# A Minibinder on a PWWP Domain-Containing Protein

A phenylalanine on one of the target's strands offered a binder both an aromatic ring to lean on and a backbone to pair with. Loops and helices completed the site. The target was a PWWP domain-containing protein from Favolaschia claudopus, and the binder was a 91-residue minibinder. Every structure and outcome here is a computational prediction, presumably a reasonable guess, but never measured.

Target sequence: MDLARNPIVPGDFVLAKLKGYPSWPAMVVFPETLPEQVACARHCAASHAVMFYPDCDFAWVETAQIQLIRARLLEKPNLVNKRKKLQQGYKAAHQALLQQIRTRRWRFQLQRTFLDTQVPSMENIVCADRTLTKIEEKHVDITEHDLIASSILHKELCRLPPASVIGDDHYRFRLRAMKLVEQWLKRVT

Starting binder: MRIKPKGLLLQFKAMYLLFSLIALRQDQGRPPTPEEIDEQIDRILSGVNMSPRERRELRDILRRLVDDGSRPDDEIIRRARRELSDFIERR

A model of the two together, with the target as the first chain:
Amino acid sequence: MDLARNPIVPGDFVLAKLKGYPSWPAMVVFPETLPEQVACARHCAASHAVMFYPDCDFAWVETAQIQLIRARLLEKPNLVNKRKKLQQGYKAAHQALLQQIRTRRWRFQLQRTFLDTQVPSMENIVCADRTLTKIEEKHVDITEHDLIASSILHKELCRLPPASVIGDDHYRFRLRAMKLVEQWLKRVT
Amino acid sequence: MRIKPKGLLLQFKAMYLLFSLIALRQDQGRPPTPEEIDEQIDRILSGVNMSPRERRELRDILRRLVDDGSRPDDEIIRRARRELSDFIERR
């Protein structure tokens, strides 16, 4: 497995192999954001949490059970003359991967700016403003998977500084992030 | 094994509701009033049917979690998920 040496991180798309199932498309998610039913099922500290497509069910898997997905693998839908649900999973994962590629720069910029516990530089603040503006302007078809896995709620929203800390009256990052999440909630229901 | 959590989107909305109340506390410098909590419940959990007992219980949970969470770390977030998940599963 050529990608076995790369670190597996939240946001990565994978095929995960569980006993009794074919390898199944999923996304790696942040363990700290999991529902309690999932969190308490962890048997090994080194395991990864994955969320499967299309139904948002979860499992804990070890690195050996994971194969990172390349876009080319998902572009060949007839690789799997298999279950209807698995075909739906490949379709949903492919759409999510294409969306992630389109928004990859945006997601990384926000994560770096707001997941760092240090005060962000002015350059980082300006870049975050541009990134958030692009997200606000673009009509993004966000899925339940994207929303559940979103770093904005898990890391950034709860750690966004109050306006008094960074002079946020001009940029209003927290207010804008909250509006986006509420718009996305309306779209997925 | 594959696990499908009960009420996954509702659990997400509950966490968002908590963070909205934490943000409100930070902006106004005081704990939210019961009326302010009810307003946020109505806005974020619109369409969710709750008995008066369930609503009172949720309000009490949120009030306590907001009091603890002036700047939440990962452990505070995990505890909040546990308590809100338990509330949702008991419904």
């Amino acid at each position: 497995m050529d990608l076995a040496r790369n670190p597996i991180v939240p946001g990565d798309f994978v095929l995960a192999k569980l006993k009794g199932y074919p390898s199944w498309p999923a996304m790696v998610v942040f363990p700290e954001t999991l529902p309690e039913q999932v969190a308490c099922a962890r048997h090994c500290a080194a395991s990864h949490a994955v969320m499967f497509y299309p139904d948002c069910d979860f499992a804990w898997v070890e690195t050996a059970q994971i194969q990172l997905i390349r876009a080319r693998l998902l572009e060949k839908p007839n690789l799997v003359n298999k279950r209807k649900k698995l075909q739906q999973g490949y379709k949903a994962a492919h759409q999510a991967l294409l969306q992630q590629i389109r928004t990859r720069r945006w997601r990384f910029q926000l994560q770096r700016t707001f997941l760092d516990t240090q005060v962000p530089s002015m350059e980082n603040i300006v870049c975050a403003d541009r990134t958030l503006t692009k997200i606000e302007e673009k009509h993004v078809d966000i899925t339940e998977h994207d929303l559940i896995a979103s770093s904005i709620l898990h890391k950034e929203l709860c750690r966004l500084p109050p306006a008094s800390v960074i002079g946020d009256d001009h940029y209003r990052f927290r207010l804008r992030a909250m509006k986006l999440v509420e718009q996305w909630l309306k779209r997925v229901t | 094994m594959r696990i499908k959590p009960k009420g996954l989107l509702l659990q997400f909305k509950a966490m968002y509701l908590l963070f909205s109340l934490i943000a409100l506390r930070q902006d106004q410098g005081r704990p939210p009033t019961p009326e302010e909590i009810d307003e946020q419940i109505d806005r974020i959990l619109s369409g969710v049917n709750m008995s008066p007992r369930e609503r009172r219980e949720l309000r009490d949970i949120l009030r306590r979690l907001v009091d603890d969470g002036s700047r939440p770390d990962d452990e505070i977030i995990r505890r909040a998920r546990r308590e809100l998940s338990d509330f949702i599963e008991r419904r």

The binder's N-terminal loop lay along that phenylalanine, target F58. Its helix 1 crossed the target helices bearing I148, M178 and L185, while helix 4 met the stretch from target E32 to Q37. Each trial applied swaps to the incumbent, the best binder so far.

## Helix 1 and its neighbors

In trial 1, the change of Y to H at position 16 and Q to E at position 26 was predicted to be neutral for binding. Like the tyrosine, binder H16 lay against target M178, V181 and L185 and hydrogen-bonded to E182. It gave up a bond to the M178 backbone but made one to H154, so a smaller polar ring apparently sufficed. Binder E26 lost the glutamine's hydrogen bond to target R174. The starting design remained the incumbent.

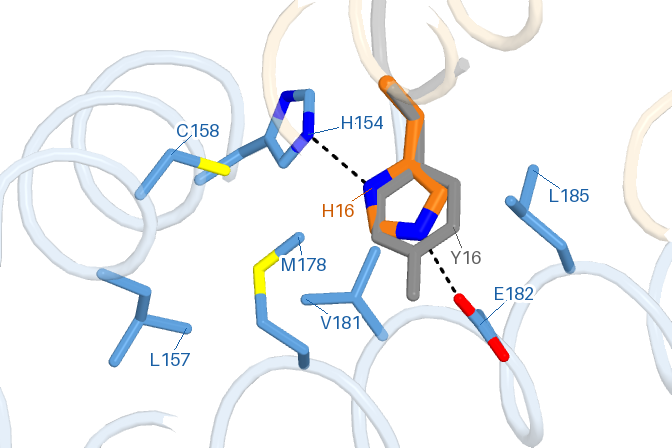
Y to H at position 16 near target H154, M178 and E182, with the old side chain gray, the new one orange and target residues blue. These views use one predicted model apiece and draw its polar contacts as dashes; the discussion ignores those that don't recur across predictions.

Trial 2 swapped P to S at position 5, L to F at position 9 and D to P at position 27, and was computed to be far worse than the incumbent. No reliable pose emerged. Binder P5 had rested on target P35, V38 and F58, L9 on target V188, and D27 had paired with target R174. Lost nonpolar contact, added bulk or a proline in a helix could each have been responsible.

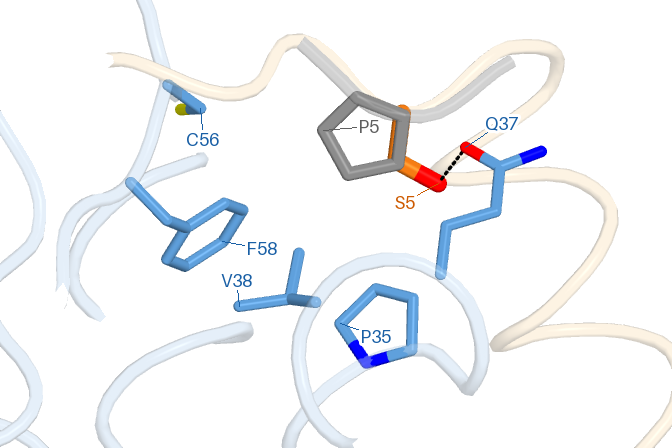
P to S at position 5, with target P35, V38 and F58.

## The target loop from P31 to P35

Owing to Q to F at position 11, S to V at position 20 and R to Q at position 81, the complex in trial 3 was predicted to strengthen. Binder Q11 and S20 had only grazed the target, whereas F11 covered target L34 and P35, and V20 met target M178. Binder R81 had leaned on target T33, but Q81 hydrogen-bonded to the backbone of target P31, E32 and L34. Nonpolar groups thus met nonpolar surface, and an amide met available backbone. No swap could be credited alone, and all three entered the new incumbent.

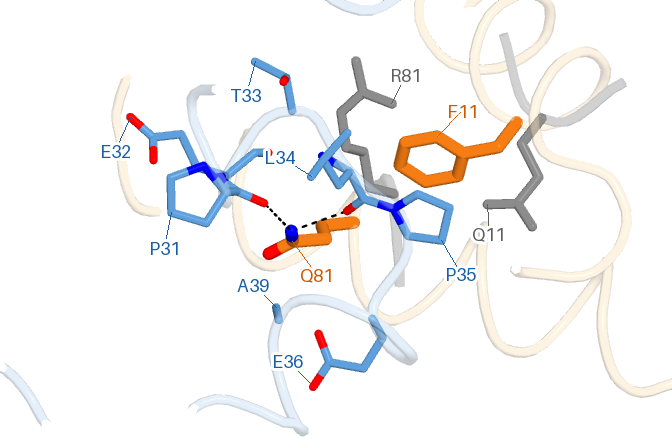
R to Q at position 81 and Q to F at position 11, with target P31, E32, L34 and P35.

In trial 4, changing R to Q at position 71, Q to F at position 81 and R to N at position 82 was predicted to hurt binding greatly. The binder had no dependable placement. Removing its R71 should have eased repulsion from target R159, and its R82 had scarcely reached target E36. Suspicion fell on position 81, since a phenylalanine side chain cannot reproduce the glutamine's hydrogen bonds.

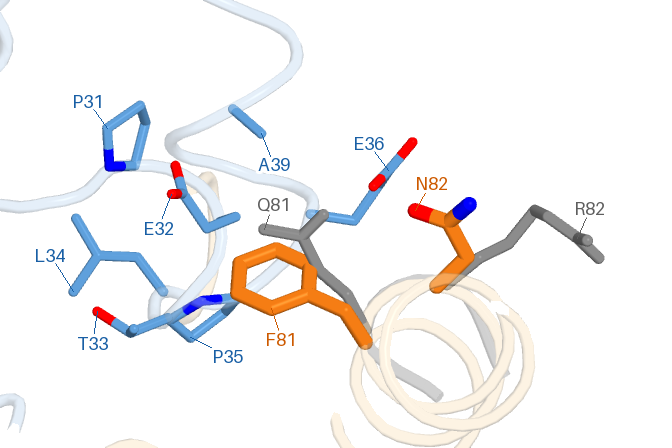
Q to F at position 81 and R to N at position 82, laid onto the earlier pose beside target E32, L34 and E36.

## The N-terminal loop and the target strands

Trial 5, with K to V at position 4, F to S at position 19 and P to L at position 72, was modelled as far worse than the incumbent. The pose shifted. Binder position 4 moved from target C56 and D57 to I148, and binder R2 left target L18, Y21 and F52. Binder S19 exchanged ring contacts with target H154 and C158 for a bond to the C158 backbone, while position 72 moved from target C158 to R159. The new contacts apparently could not offset the displaced loop.

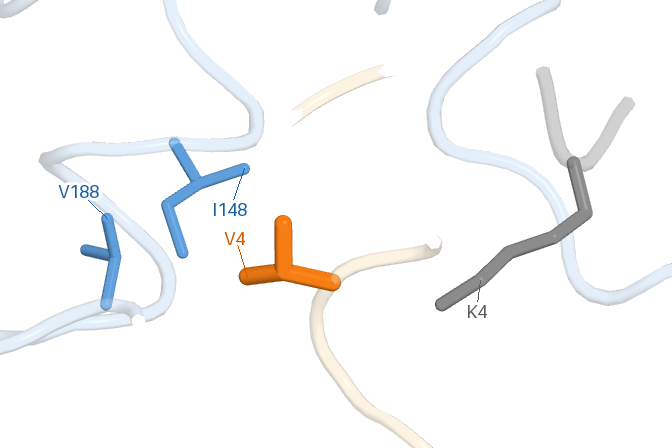
K to V at position 4, with the old binder laid onto the new pose near target I148 and V188.

With K to P at position 4 and F to L at position 11, the complex in trial 6 was expected to weaken sharply. The binder sat differently, and neither new residue kept steady contact with the target. Proline may have distorted the loop that had placed lysine beside acidic target D57, or leucine may have covered target L34 and P35 less well.

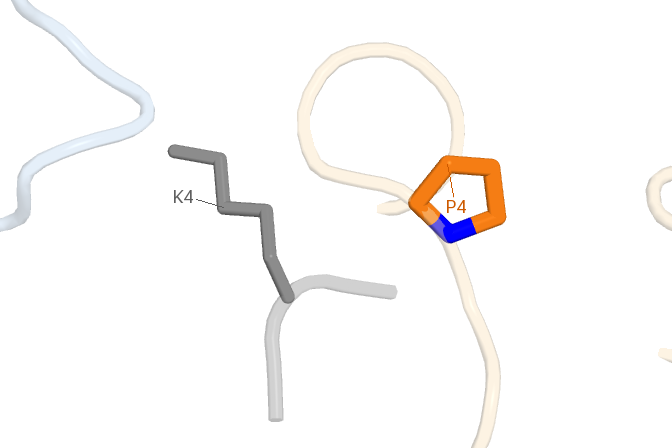
K to P at position 4, with the old binder laid onto the new pose and no target residue close enough to draw.

Trial 7 changed I to F at position 3, P to E at position 5 and F to A at position 19, which was predicted to hurt binding severely. Binder F3 kept the backbone bond to target F58 and extended its contacts from V38 to A41 and the F58 side chain. However, binder A19 hardly reached target H154 and C158, and E5 abandoned target P35, V38 and F58. A carboxylate was plausibly a poor match for that nonpolar patch.

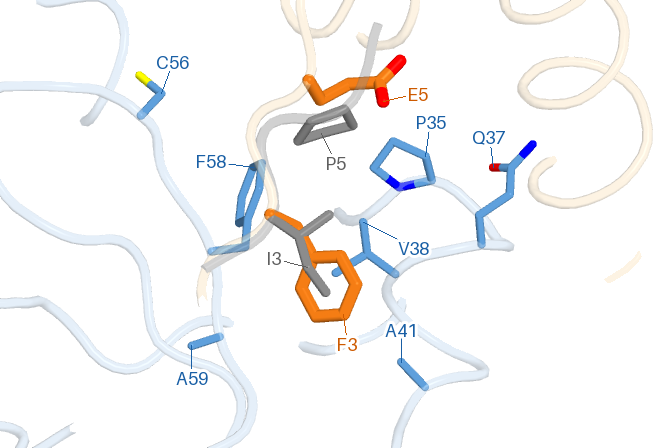
I to F at position 3 and P to E at position 5, with target P35, V38, A41 and F58.

Trial 8 carried K to V at position 4, Q to N at position 26 and R to E at position 43, and its computed binding fell far below the incumbent's. No convincing pose was found. Binder Q26 had only brushed target R174, but R43 had formed a salt bridge with target E182, which a glutamate would repel. Binder K4 had also been replaced again, though never in isolation.

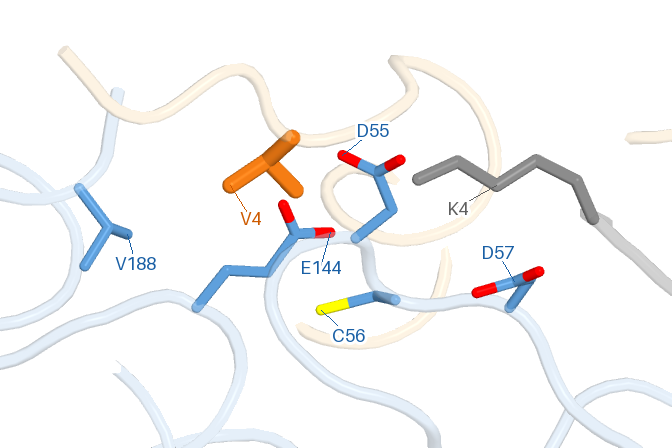
K to V at position 4, laid onto the earlier pose near target C56 and D57.

## Helix 1 against the target helices

After M to G at position 1, L to I at position 9 and F to Y at position 11, the complex in trial 9 was predicted to hold much as before. Position 1 stayed marginal. Binder I9 retained target V188 and reached E144 and T189, while Y11 still covered target L34 and P35 and added bonds to the T33 and L34 backbone. Contacts elsewhere were both gained and lost, and the incumbent stayed.

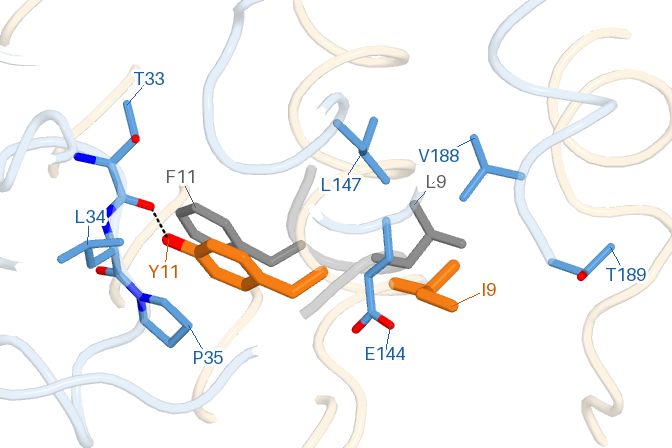
F to Y at position 11 and L to I at position 9, with target L34, P35 and V188.

In trial 10, the change of K to R at position 13 and D to R at position 86 was predicted to help binding. Binder R13 still lay on target L185, though without the lysine's hydrogen bond to T189. Binder D86 had made no lasting contact, whereas R86 formed a salt bridge with target E36. Matching that negative charge was the likelier source of the gain, although the swaps were not separated. Both were carried forward.

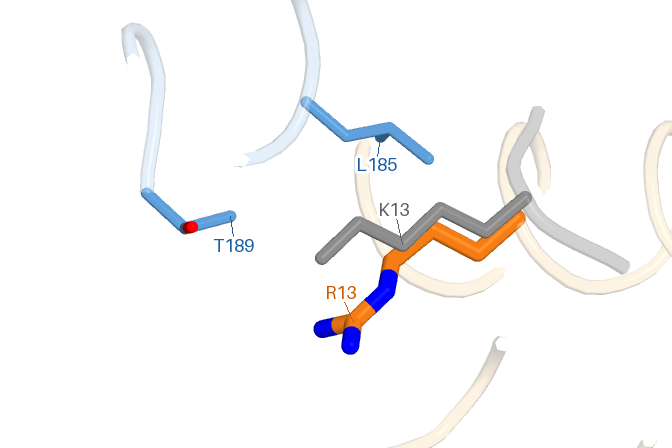
K to R at position 13, with target L185 and T189.

Trial 11, with F to D at position 19 and Q to E at position 26, was computed to be about equivalent to the new incumbent and was not retained. Binder position 19 lost its packing against target H154, K155 and C158, and position 26 lost hydrogen bonds to target R174 and the C158 backbone. The contacts did not explain this tolerance, but it cautioned against blaming trials 5 and 7 on the missing ring alone.

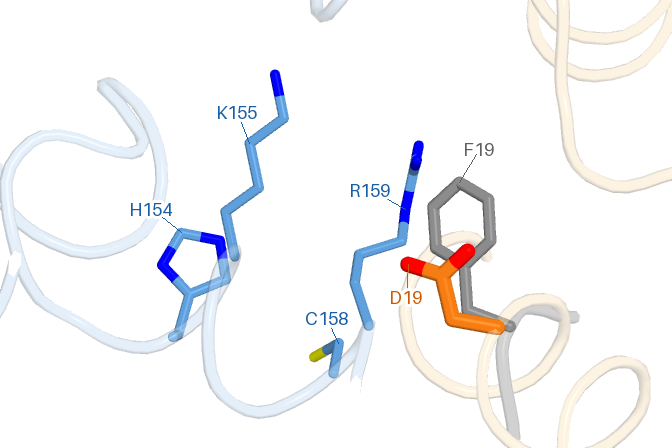
F to D at position 19, with target H154, K155, C158 and R159.

Owing to Q to E at position 26 and P to D at position 34, the complex in trial 12 was predicted to weaken. Binder E26 replaced the glutamine's hydrogen bonds with a salt bridge to target R174, while binder position 34 had no steady contact in either form. Since E26 had appeared in neutral trials, an indirect effect of losing the helix 2 proline was possible.

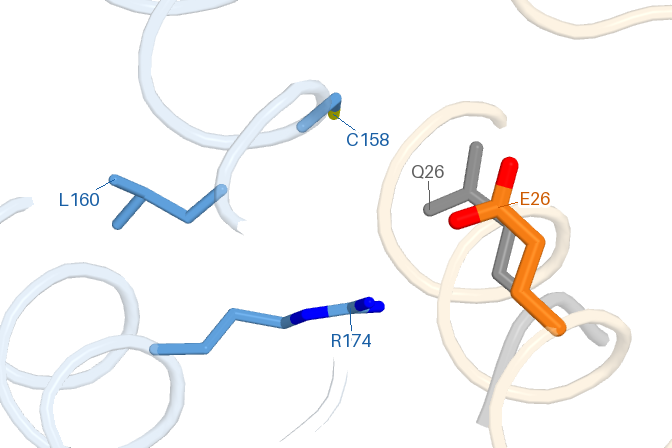
Q to E at position 26, with target C158, L160 and R174.

## Contacts around target F58 and E182

In trial 13, changing I to V at position 3 and F to Y at position 11 was expected to hurt binding. Binder V3 preserved the contacts with target Q37, V38 and F58, and Y11 added a bond to the target L34 backbone. Elsewhere, binder F12 lost target L147 and H154. With Y11 tolerated in trial 9, the smaller valine was the likelier cause, although its own contacts did not show why.

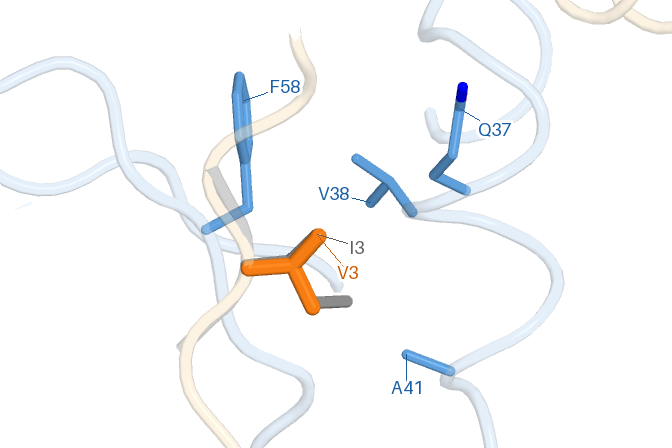
I to V at position 3, with target Q37, V38 and F58.

Trial 14 swapped Y to V at position 16, I to K at position 44 and S to N at position 85, and was modelled as worse than the incumbent. Binder V16 touched target H154 and L185 but lost the tyrosine's hydrogen bonds and its packing on M178, V181 and E182. Binder K44 gained a salt bridge to target E182, and position 85 traded a bond to the target E36 backbone for one to Q37. Together with trial 1, this suggested that position 16 suited a ring able to hydrogen-bond.

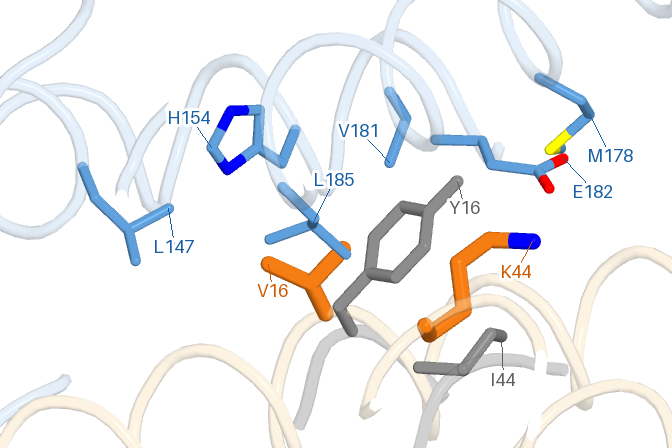
Y to V at position 16 and I to K at position 44, with target H154, M178, E182 and L185.

With I to N at position 3, L to I at position 8 and P to W at position 72, the complex in trial 15 was predicted to weaken greatly. The binder adopted another pose, in which its N3 lost the grip on target V38 and F58. Position 8 moved from target P35, F58 and I148 to F30 and E32, and the previously peripheral position 72 met target P162. Added polarity at position 3 or altered branching at position 8 may have loosened the nonpolar anchor.

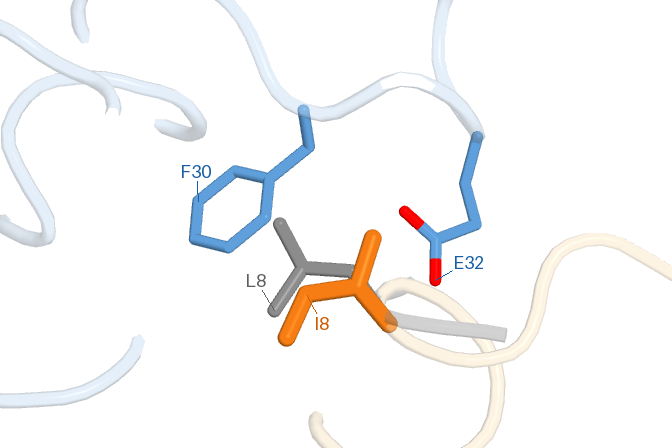
L to I at position 8, with the old binder laid onto the new pose near target F30 and E32.

In trial 16, the change of I to R at position 3 and L to R at position 9 was predicted to hurt binding badly. No trustworthy pose remained. Both swaps put long, charged side chains where aliphatic ones had met target V38 and V188, which probably suited neither surface.

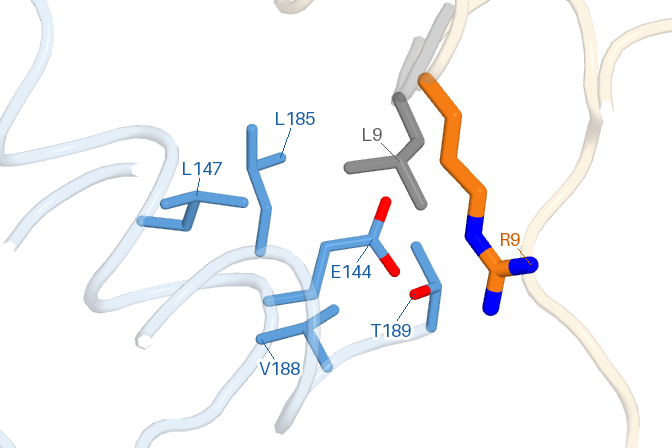
L to R at position 9, laid onto the earlier pose near target V188 and T189.

## The periphery

Trial 17, with M to Q at position 1 and S to E at position 46, was computed to be on a par with the incumbent, which stayed. Either residue at position 1 only skimmed target F58 and A59, and position 46 made no stable contact. Both apparently lay too far out to matter much.

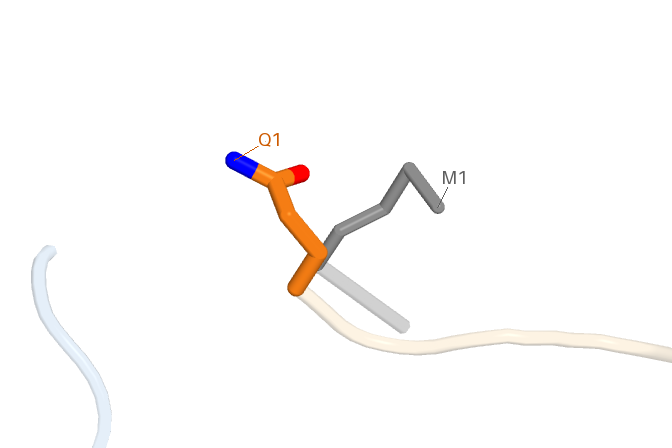
M to Q at position 1, with no target residue close enough to draw.

## The whole interface

The best design came from trial 10 and carried F11, R13, V20, Q81 and R86. Its predicted binding was far better than the starting design's, and its interface was modelled with confidence.

Final binder: MRIKPKGLLLFFRAMYLLFVLIALRQDQGRPPTPEEIDEQIDRILSGVNMSPRERRELRDILRRLVDDGSRPDDEIIRRAQRELSRFIERR

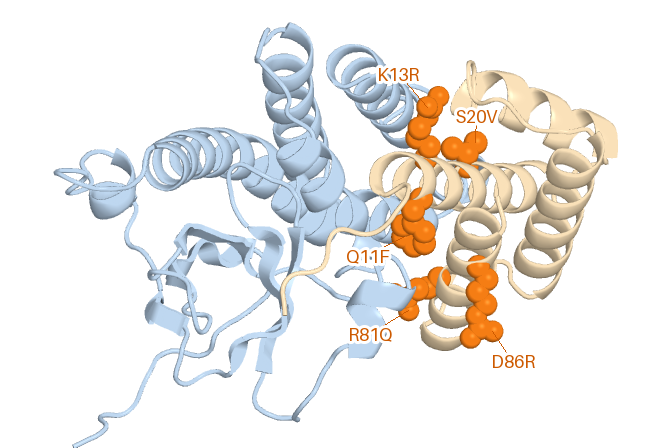
The final complex, with the target pale blue, the binder pale orange and side chains that differ from the start as orange spheres.

The predictions favored an intact binder loop from R2 to P5, with I3 paired to the backbone of target F58, K4 beside target D57, and P5 and nearby L8 on the nonpolar patch around target P35 and F58. Along helix 1, they favored leucine or isoleucine at position 9, aromatic rings at 11 and 12, a hydrogen-bonding ring at 16, and valine at 20 against target M178. Around that core, they favored binder Q81 against the target's loop backbone, and arginines at 43 and 86 opposite target E182 and E36.

Positions 1, 19, 26 and 46 tolerated some swaps. The changes to avoid, by these predictions, were polar or charged residues on the nonpolar patches, replacements at positions 3 to 5, and loss of the hydrogen-bonding side chains at 16 and 81. Because swaps came in groups, each of these preferences remained an inference.